Designing a minibinder for a WapI family immunity protein

The target is a WapI family immunity protein from Chitinimonas.

Target sequence: MQIKVGTDYECVEITLLEKTPQWAIHEGDVRVSVSVRLQDFAGRYDAVWLEADALQAFVVDLRALEARRQGVATLRSMSPDEFVLTLRSRDTLGHLVAEVCLVRHQYSSGPAPWRTVVSGGFELEPGALADITEGVASL

Starting binder sequence: SEVDEVFGTKKHEIMQAFKAGEFASPEDAANVYKKFMEENADKFNVSQEDIDFHAGMFLDLVKTWQAAQ

In silico complex, binder last:
Amino acid sequence: MQIKVGTDYECVEITLLEKTPQWAIHEGDVRVSVSVRLQDFAGRYDAVWLEADALQAFVVDLRALEARRQGVATLRSMSPDEFVLTLRSRDTLGHLVAEVCLVRHQYSSGPAPWRTVVSGGFELEPGALADITEGVASL
Amino acid sequence: SEVDEVFGTKKHEIMQAFKAGEFASPEDAANVYKKFMEENADKFNVSQEDIDFHAGMFLDLVKTWQAAQ
Repeated sequence: MQIKVGTDYECVEITLLEKTPQWAIHEGDVRVSVSVRLQDFAGRYDAVWLEADALQAFVVDLRALEARRQGVATLRSMSPDEFVLTLRSRDTLGHLVAEVCLVRHQYSSGPAPWRTVVSGGFELEPGALADITEGVASL
Repeated sequence: SEVDEVFGTKKHEIMQAFKAGEFASPEDAANVYKKFMEENADKFNVSQEDIDFHAGMFLDLVKTWQAAQ
């Protein structure tokens, strides 16, 4: 299952890799692949954990953002320094943007690991939120 | 990469165990993660310095979550 935020040239794609089973204490936590493309810059990271309560809160905020065309919805990974996705109003006219930061701390780089980052933002199409919200809710 | 998947999945397991009250302290949880990375360091060619750094980041994550409760 995949969620696409944006277009072919400017997007965040979230692909479900595994889901914690219903009988587990942390039911609904997911591991995802996150792919970011921002024109000439791109990155992908397959070890992003999203917690069920963070996903639920994000859905609530996305629905409010869709209804009001004003506000902010932010999704943070369990390790919030690895993946942050923000959808927010850009202006008072109901235009929305997505902002993303995807980070990997490198292993085997000496005293401190290098930090590899893909980060930026793009405008959302006017009707984009409904499919995004449904996708996140279905994780 | 495989190292990111293996270490990231273990970190998730330990974080959820901490939230469930299975550790006496954030330090105990971070030490379990550190030991796990040390046991797998040769397989993934991971230095002790990187292990210490990642264990420190995880310790900070656990402490931050605990403080927010």

Every structure here is computed, and each effect comes from comparing predicted interfaces, with nothing measured in a laboratory.

The first parent, meaning the best design so far, is the starting binder. Gln16, in its first helix, packs against the target's His26 and hydrogen-bonds to Glu51. Is tyrosine in place of Gln16 predicted to favour binding?

Result: No, it is unfavourable, and the parent stays. Tyrosine packs against the target's Ile25 and His26 and hydrogen-bonds to their backbone, but these gains apparently do not repay the lost bond to Glu51.

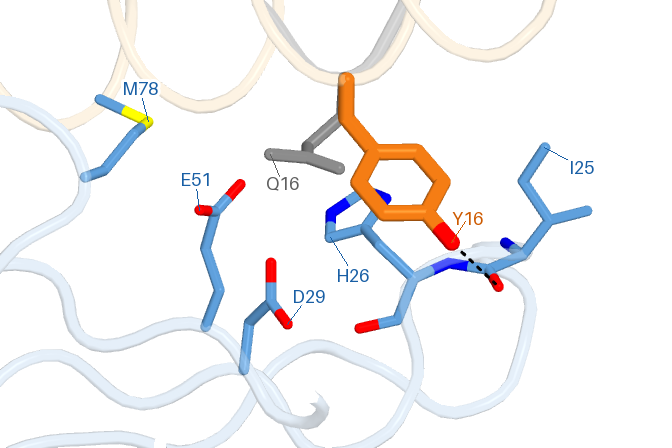
Tyrosine in place of Gln16 near the target's Ile25, His26 and Glu51, with the old side chain gray, the new one orange and target residues blue. Only one of the repeated predictions is pictured each time, with dashes for its possible hydrogen bonds; only those that persist from model to model count as bonds in the text.

The binder's His12, in the same helix, hydrogen-bonds to the target's Asp29 and packs against it, Trp49 and Met78. With glutamate in place of His12, does the modelled binder hold on any differently?

Result: Yes, it loses much of its predicted hold, and the mutation is dropped. No reliable pose emerges, so its contacts are unknown. Glutamate probably suffers from lacking a ring and bringing a negative charge near Asp29.

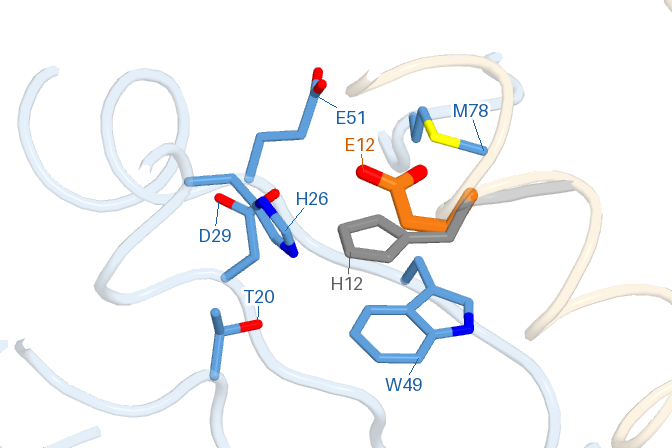
Glutamate in place of His12, overlaid on the parent's pose beside the target's Asp29, Trp49 and Met78.

The parent's His12 still touches the target's Asp29, Trp49 and Met78. Is arginine in place of His12 expected to be beneficial, detrimental or neutral?

Result: Strongly detrimental, so histidine stays. Again the model cannot place the binder with confidence. Arginine could in principle pair with Asp29, so charge alone seems insufficient, and the site may need a flat aromatic ring.

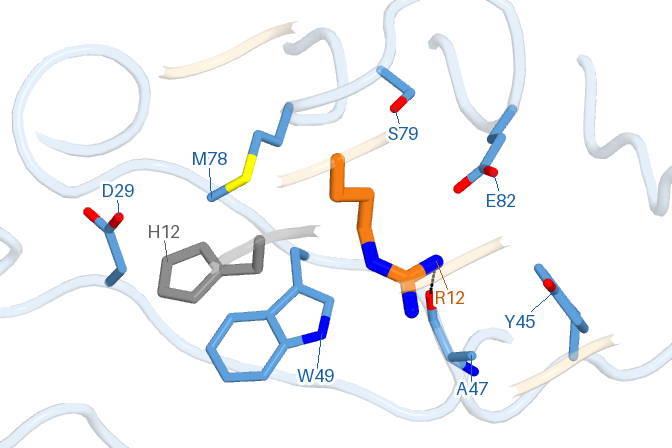
Arginine in place of His12, with the target's Asp29, Trp49 and Met78.

Further along the first helix, the binder's Lys19 forms a salt bridge with the target's Glu51. Is arginine in place of Lys19 likely to harm predicted binding?

Result: Yes, it is likely harmful, and lysine is kept. Arginine bridges to both Glu51 and Asp53 of the target, while the binder's Asp50 gains contact with the target's Pro113. These additions do not explain the decline.

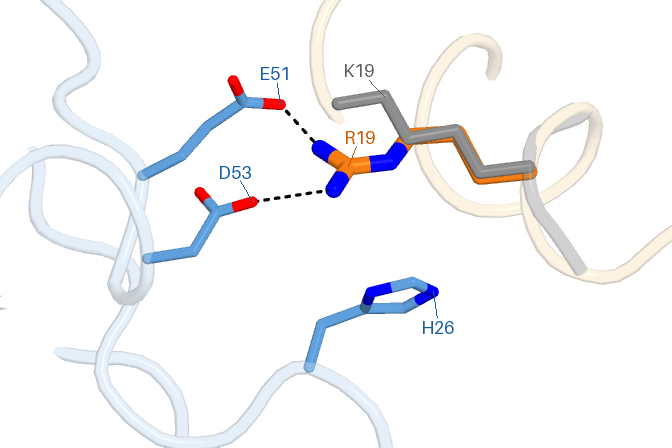
Arginine in place of Lys19, with the target's His26, Glu51 and Asp53.

Return to the binder's His12, bonded to the target's Asp29 and resting against Trp49 and Met78. Does the mutant with tyrosine in place of His12 hold the target more tightly in the model?

Result: Seemingly yes, and it becomes the parent. Tyrosine keeps the hydrogen bond and the packing, and also reaches the target's Thr20 and His26. Set beside glutamate and arginine, this suggests that the site prefers an aromatic hydrogen-bond donor, and that the larger ring fills it better.

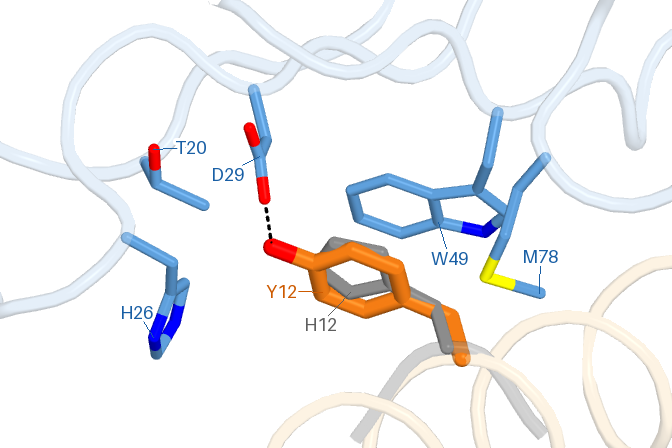
Tyrosine in place of His12, among the target's Thr20, His26, Asp29, Trp49 and Met78.

In this parent, which carries Tyr12, Lys19 still pairs with the target's Glu51. Does the mutant with tyrosine in place of Lys19 lose predicted affinity?

Result: Yes, a great deal is lost, and the parent stands. Tyrosine packs against the target's His26 and Glu51 and hydrogen-bonds to the latter. A neutral hydrogen bond seems a poor substitute for the charge pair.

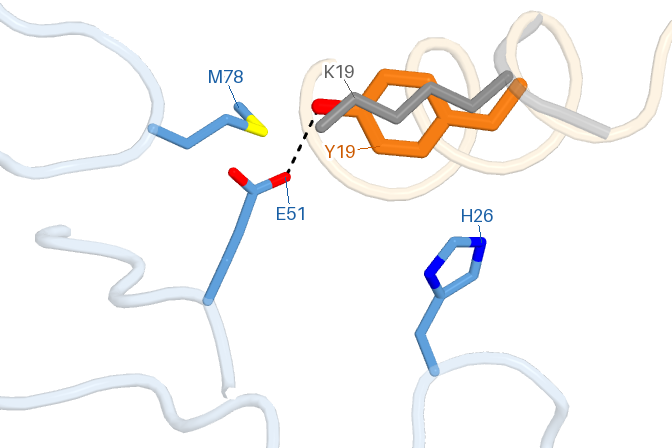
Tyrosine in place of Lys19, with the target's His26, Glu51 and Met78.

Consider the same salt bridge, from the binder's Lys19 to the target's Glu51. Is histidine in place of Lys19 a favourable change for modelled binding?

Result: No, it is very unfavourable and is discarded. Histidine touches only the target's His26, although the binder's Leu61 gains contact with the target's Ser79. Both rings forfeit the salt bridge and cost more than arginine did. Positive charge therefore seems important, with lysine perhaps offering the best geometry.

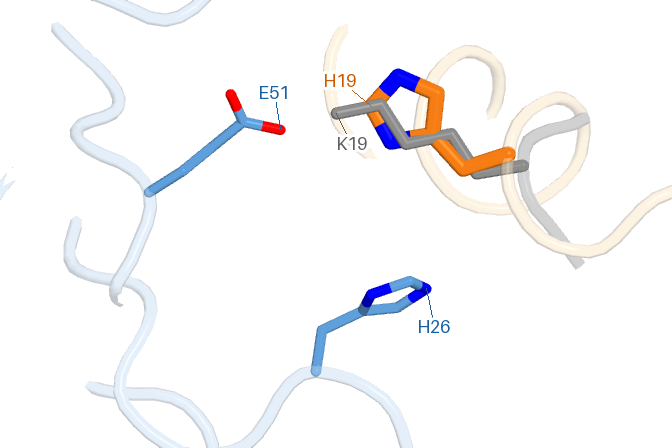
Histidine in place of Lys19, with the target's His26 and Glu51.

Ser1, at the binder's amino terminus, only grazes the target's Arg104. With asparagine in place of Ser1, is the binder predicted to hold on any differently?

Result: Not really, so serine stays. Asparagine makes the same faint contact, and this end of the chain probably contributes little.

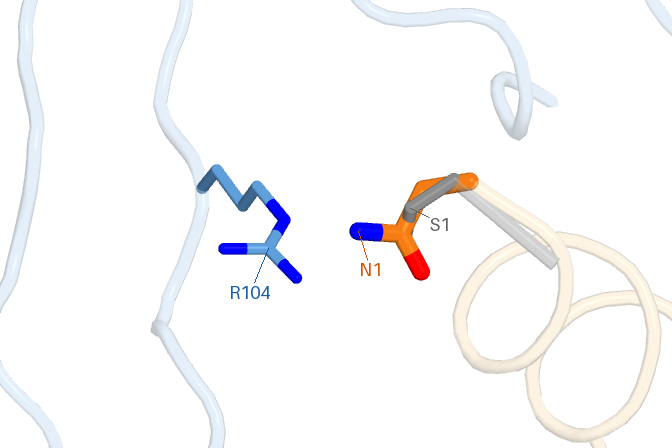
Asparagine in place of Ser1, with the target's Arg104.

In the binder's third helix, Asp50 hydrogen-bonds to the backbone of the target's Ser108 and packs against that residue and Pro113. Which label fits the predicted effect of asparagine in place of Asp50: beneficial, detrimental or neutral?

Result: Beneficial, and the parent now carries Tyr12 and Asn50. Asparagine keeps these contacts and adds a hydrogen bond to the Ser108 side chain. Elsewhere, the binder's Asp4 gains a hydrogen bond to the target's Tyr45, and the binder's Leu61 meets the target's Ser79. An amide both donates and accepts hydrogen bonds, which may suit this uncharged loop better than a carboxylate.

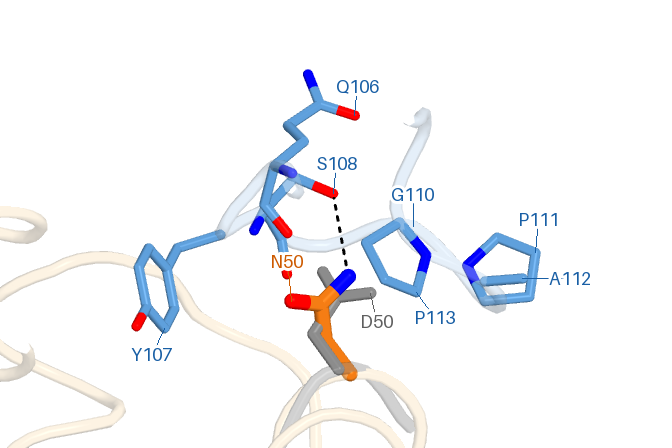
Asparagine in place of Asp50, beside the target's Tyr107, Ser108 and Pro113.

Phe7, in the binder's first helix, packs against the target's Tyr107. Is tyrosine in place of Phe7 expected to harm binding?

Result: No, it is likely neutral, and phenylalanine is retained. The ring still meets Tyr107, and the added hydroxyl finds no target partner. The binder's Asn50 trades its packing and backbone bond with the target's Ser108 for a backbone bond with Gln106, apparently at no net cost.

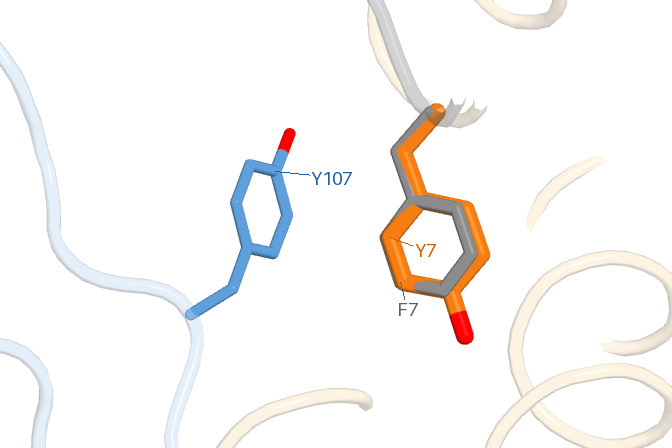
Tyrosine in place of Phe7, with the target's Tyr107.

His54, in the binder's third helix, packs against the target's His105 and Tyr107 and hydrogen-bonds to the backbone of Gln106. Is the mutant with tyrosine in place of His54 predicted to grip more tightly?

Result: Seemingly not; its grip loosens, and the parent is unchanged. Tyrosine keeps those contacts and adds packing with the target's Gln106 and Pro113, while the binder's Asn50 bonds to the backbone of the target's Tyr107. However, the binder's Asp4 loses its hydrogen bond to the target's Tyr45 and its packing with Arg104 and Tyr107. The bulkier ring may push the first helix out of position.

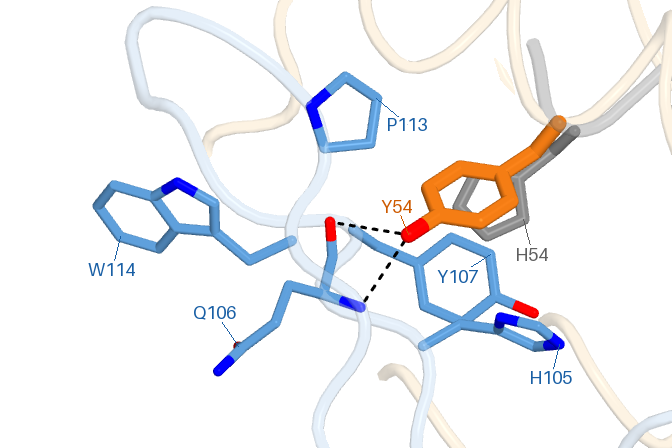
Tyrosine in place of His54, with the target's His105, Gln106, Tyr107 and Pro113.

Glu5, in the binder's first helix, packs against the target's Arg31 and forms a salt bridge with it, but also lies near the negatively charged Glu18. Does lysine in place of Glu5 cost predicted affinity?

Result: No, affinity is about preserved, and the mutation is not adopted. Lysine still packs against Arg31, now as a like charge, and the binder's Asn50 loses its bond to the target's Ser108 side chain. With both charges nearby on the target, one repulsion may simply replace another.

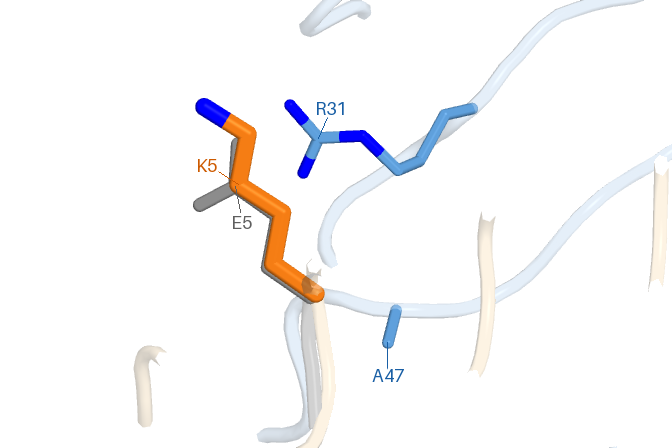
Lysine in place of Glu5, with the target's Arg31 and Ala47.

Next door, the binder's Asp4 forms a salt bridge with the target's Arg104, hydrogen-bonds to Tyr45, and packs against both and Tyr107. Is glycine in place of Asp4 computed to favour binding?

Result: No, it is unfavourable, so aspartate remains. Glycine only brushes the target's Tyr45, Ala47 and Tyr107. The binder's Glu5 no longer lies near the target's Glu18, but Asn50 loses its bond to the target's Ser108 side chain. Removing aspartate's interactions is the likely cause, and glycine may also weaken the helix.

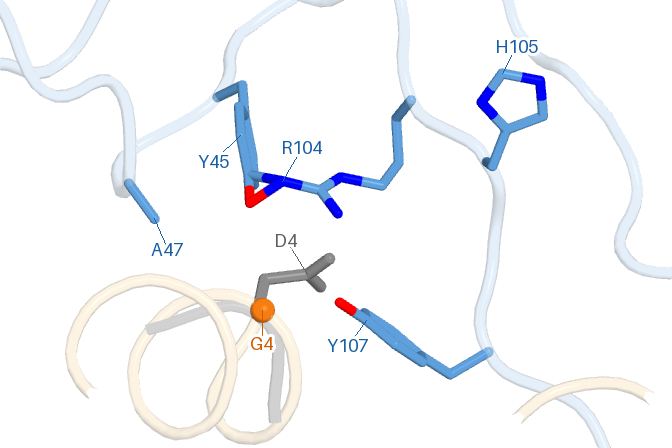
Glycine in place of Asp4, with the target's Tyr45, Ala47, Arg104 and Tyr107.

Lys11, in the binder's first helix, packs against the target's Met78, hydrogen-bonds to Ser79 and forms a salt bridge with Glu82. With tyrosine in place of Lys11, does the predicted hold change?

Result: Yes, it weakens greatly, and lysine is kept. Only the packing with Met78 survives. The binder's Asp4 also loses its bond to the target's Tyr45, and Leu61 parts from the target's Ser79. A ring can apparently stand in for lysine's hydrocarbon stem but not its charged tip.

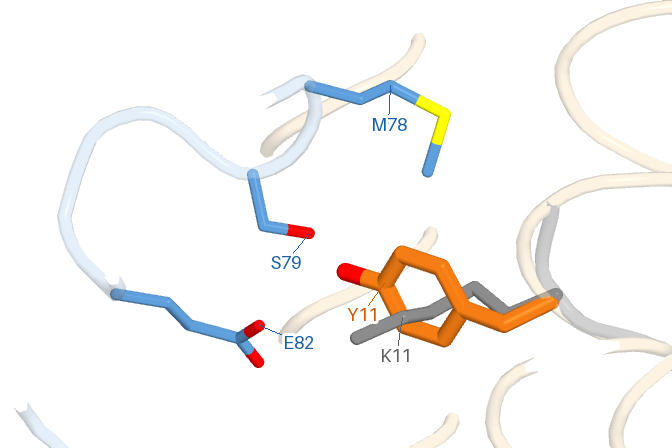
Tyrosine in place of Lys11, with the target's Met78, Ser79 and Glu82.

Ile14 lies in the binder's first helix and makes no lasting contact with the target. Would the model label threonine in place of Ile14 beneficial, detrimental or neutral?

Result: Neutral, and isoleucine stays. Threonine does not engage the target either, which probably explains the indifference.

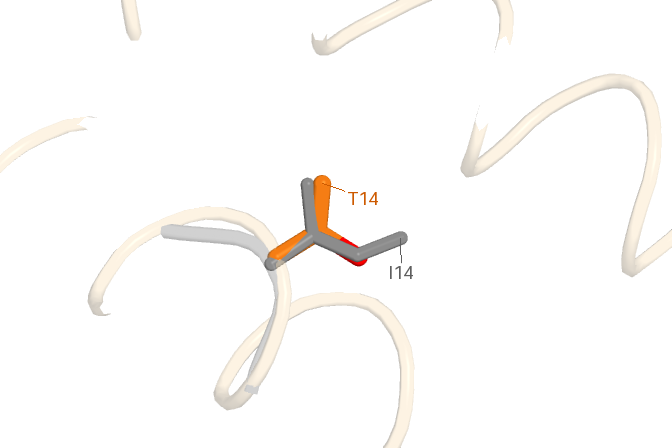
Threonine in place of Ile14, with no target residue near enough to show.

Phe53, in the binder's third helix, packs against the target's His105 and Pro113. Is glutamine in place of Phe53 predicted to be harmful?

Result: No, it is likely neutral, and the parent is retained. Glutamine touches only Pro113, which the binder's His54 now also meets. The binder's Asn50 swaps its bonds to the target's Ser108 for one to the Gln106 backbone, and Lys11 loses its packing with the target's Met78. These shifts may balance, and the ring seems dispensable.

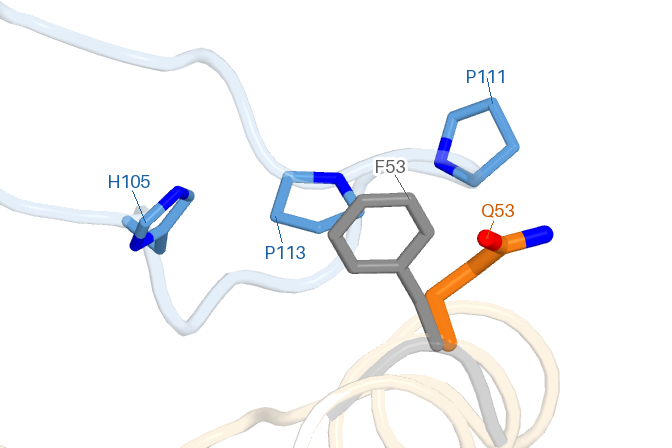
Glutamine in place of Phe53, with the target's His105, Pro111 and Pro113.

Asn45, in the loop before the binder's third helix, shares a backbone-to-backbone hydrogen bond with the target's Ser109. Does the mutant with glycine in place of Asn45 bind more tightly in the model?

Result: Seemingly not; its grip stays similar, so asparagine remains. The bond persists, presumably because it needs no side chain, and the binder's Asn50 gains a bond to the backbone of the target's Gln106.

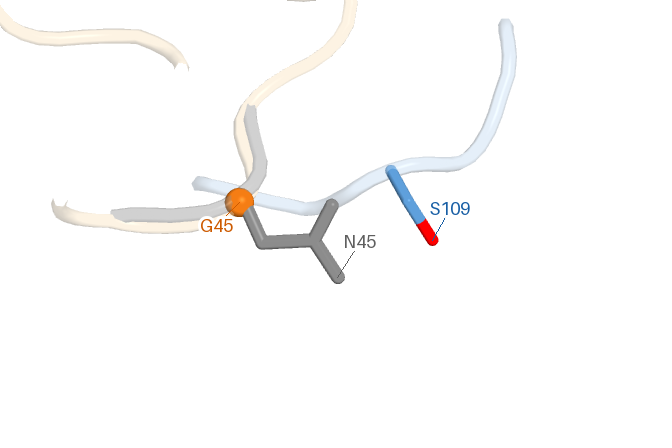
Glycine in place of Asn45, with the target's Ser109.

The best design overall has tyrosine in place of His12 and asparagine in place of Asp50. Its interface is confidently modelled, and it is predicted to bind far better than the starting binder.

Final binder sequence: SEVDEVFGTKKYEIMQAFKAGEFASPEDAANVYKKFMEENADKFNVSQENIDFHAGMFLDLVKTWQAAQ

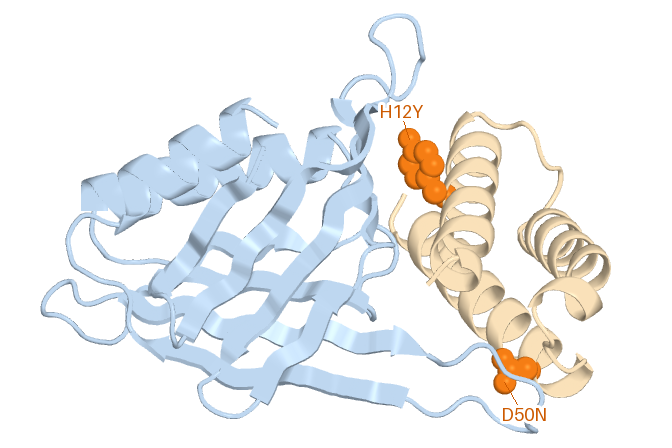
The whole final complex, with the target pale blue, the binder pale orange and the side chains that differ from the start as orange spheres.

For this target, the predictions favour a first helix with an aromatic hydrogen-bond donor at position 12, best supplied by tyrosine, facing the target's Asp29, Trp49 and Met78. They favour lysines at binder positions 11 and 19 for the target's Glu82 and Glu51, aspartate at 4 for its Arg104 and Tyr45, and glutamine at 16 for its His26 and Glu51. In the third helix, they favour a neutral amide at 50 beside the target's Ser108 and histidine at 54 beside its His105 and Tyr107. Binder positions 1, 5, 7, 14, 45 and 53 each tolerate the one substitution tried.

The predictions argue against glutamate or arginine at binder position 12, rings in place of either lysine, arginine at 19, glycine at 4, and tyrosine at 16 or 54. Extra contacts alone do not ensure better predicted binding, and the mutations that help enlarge an interaction while keeping what the old residue already provides.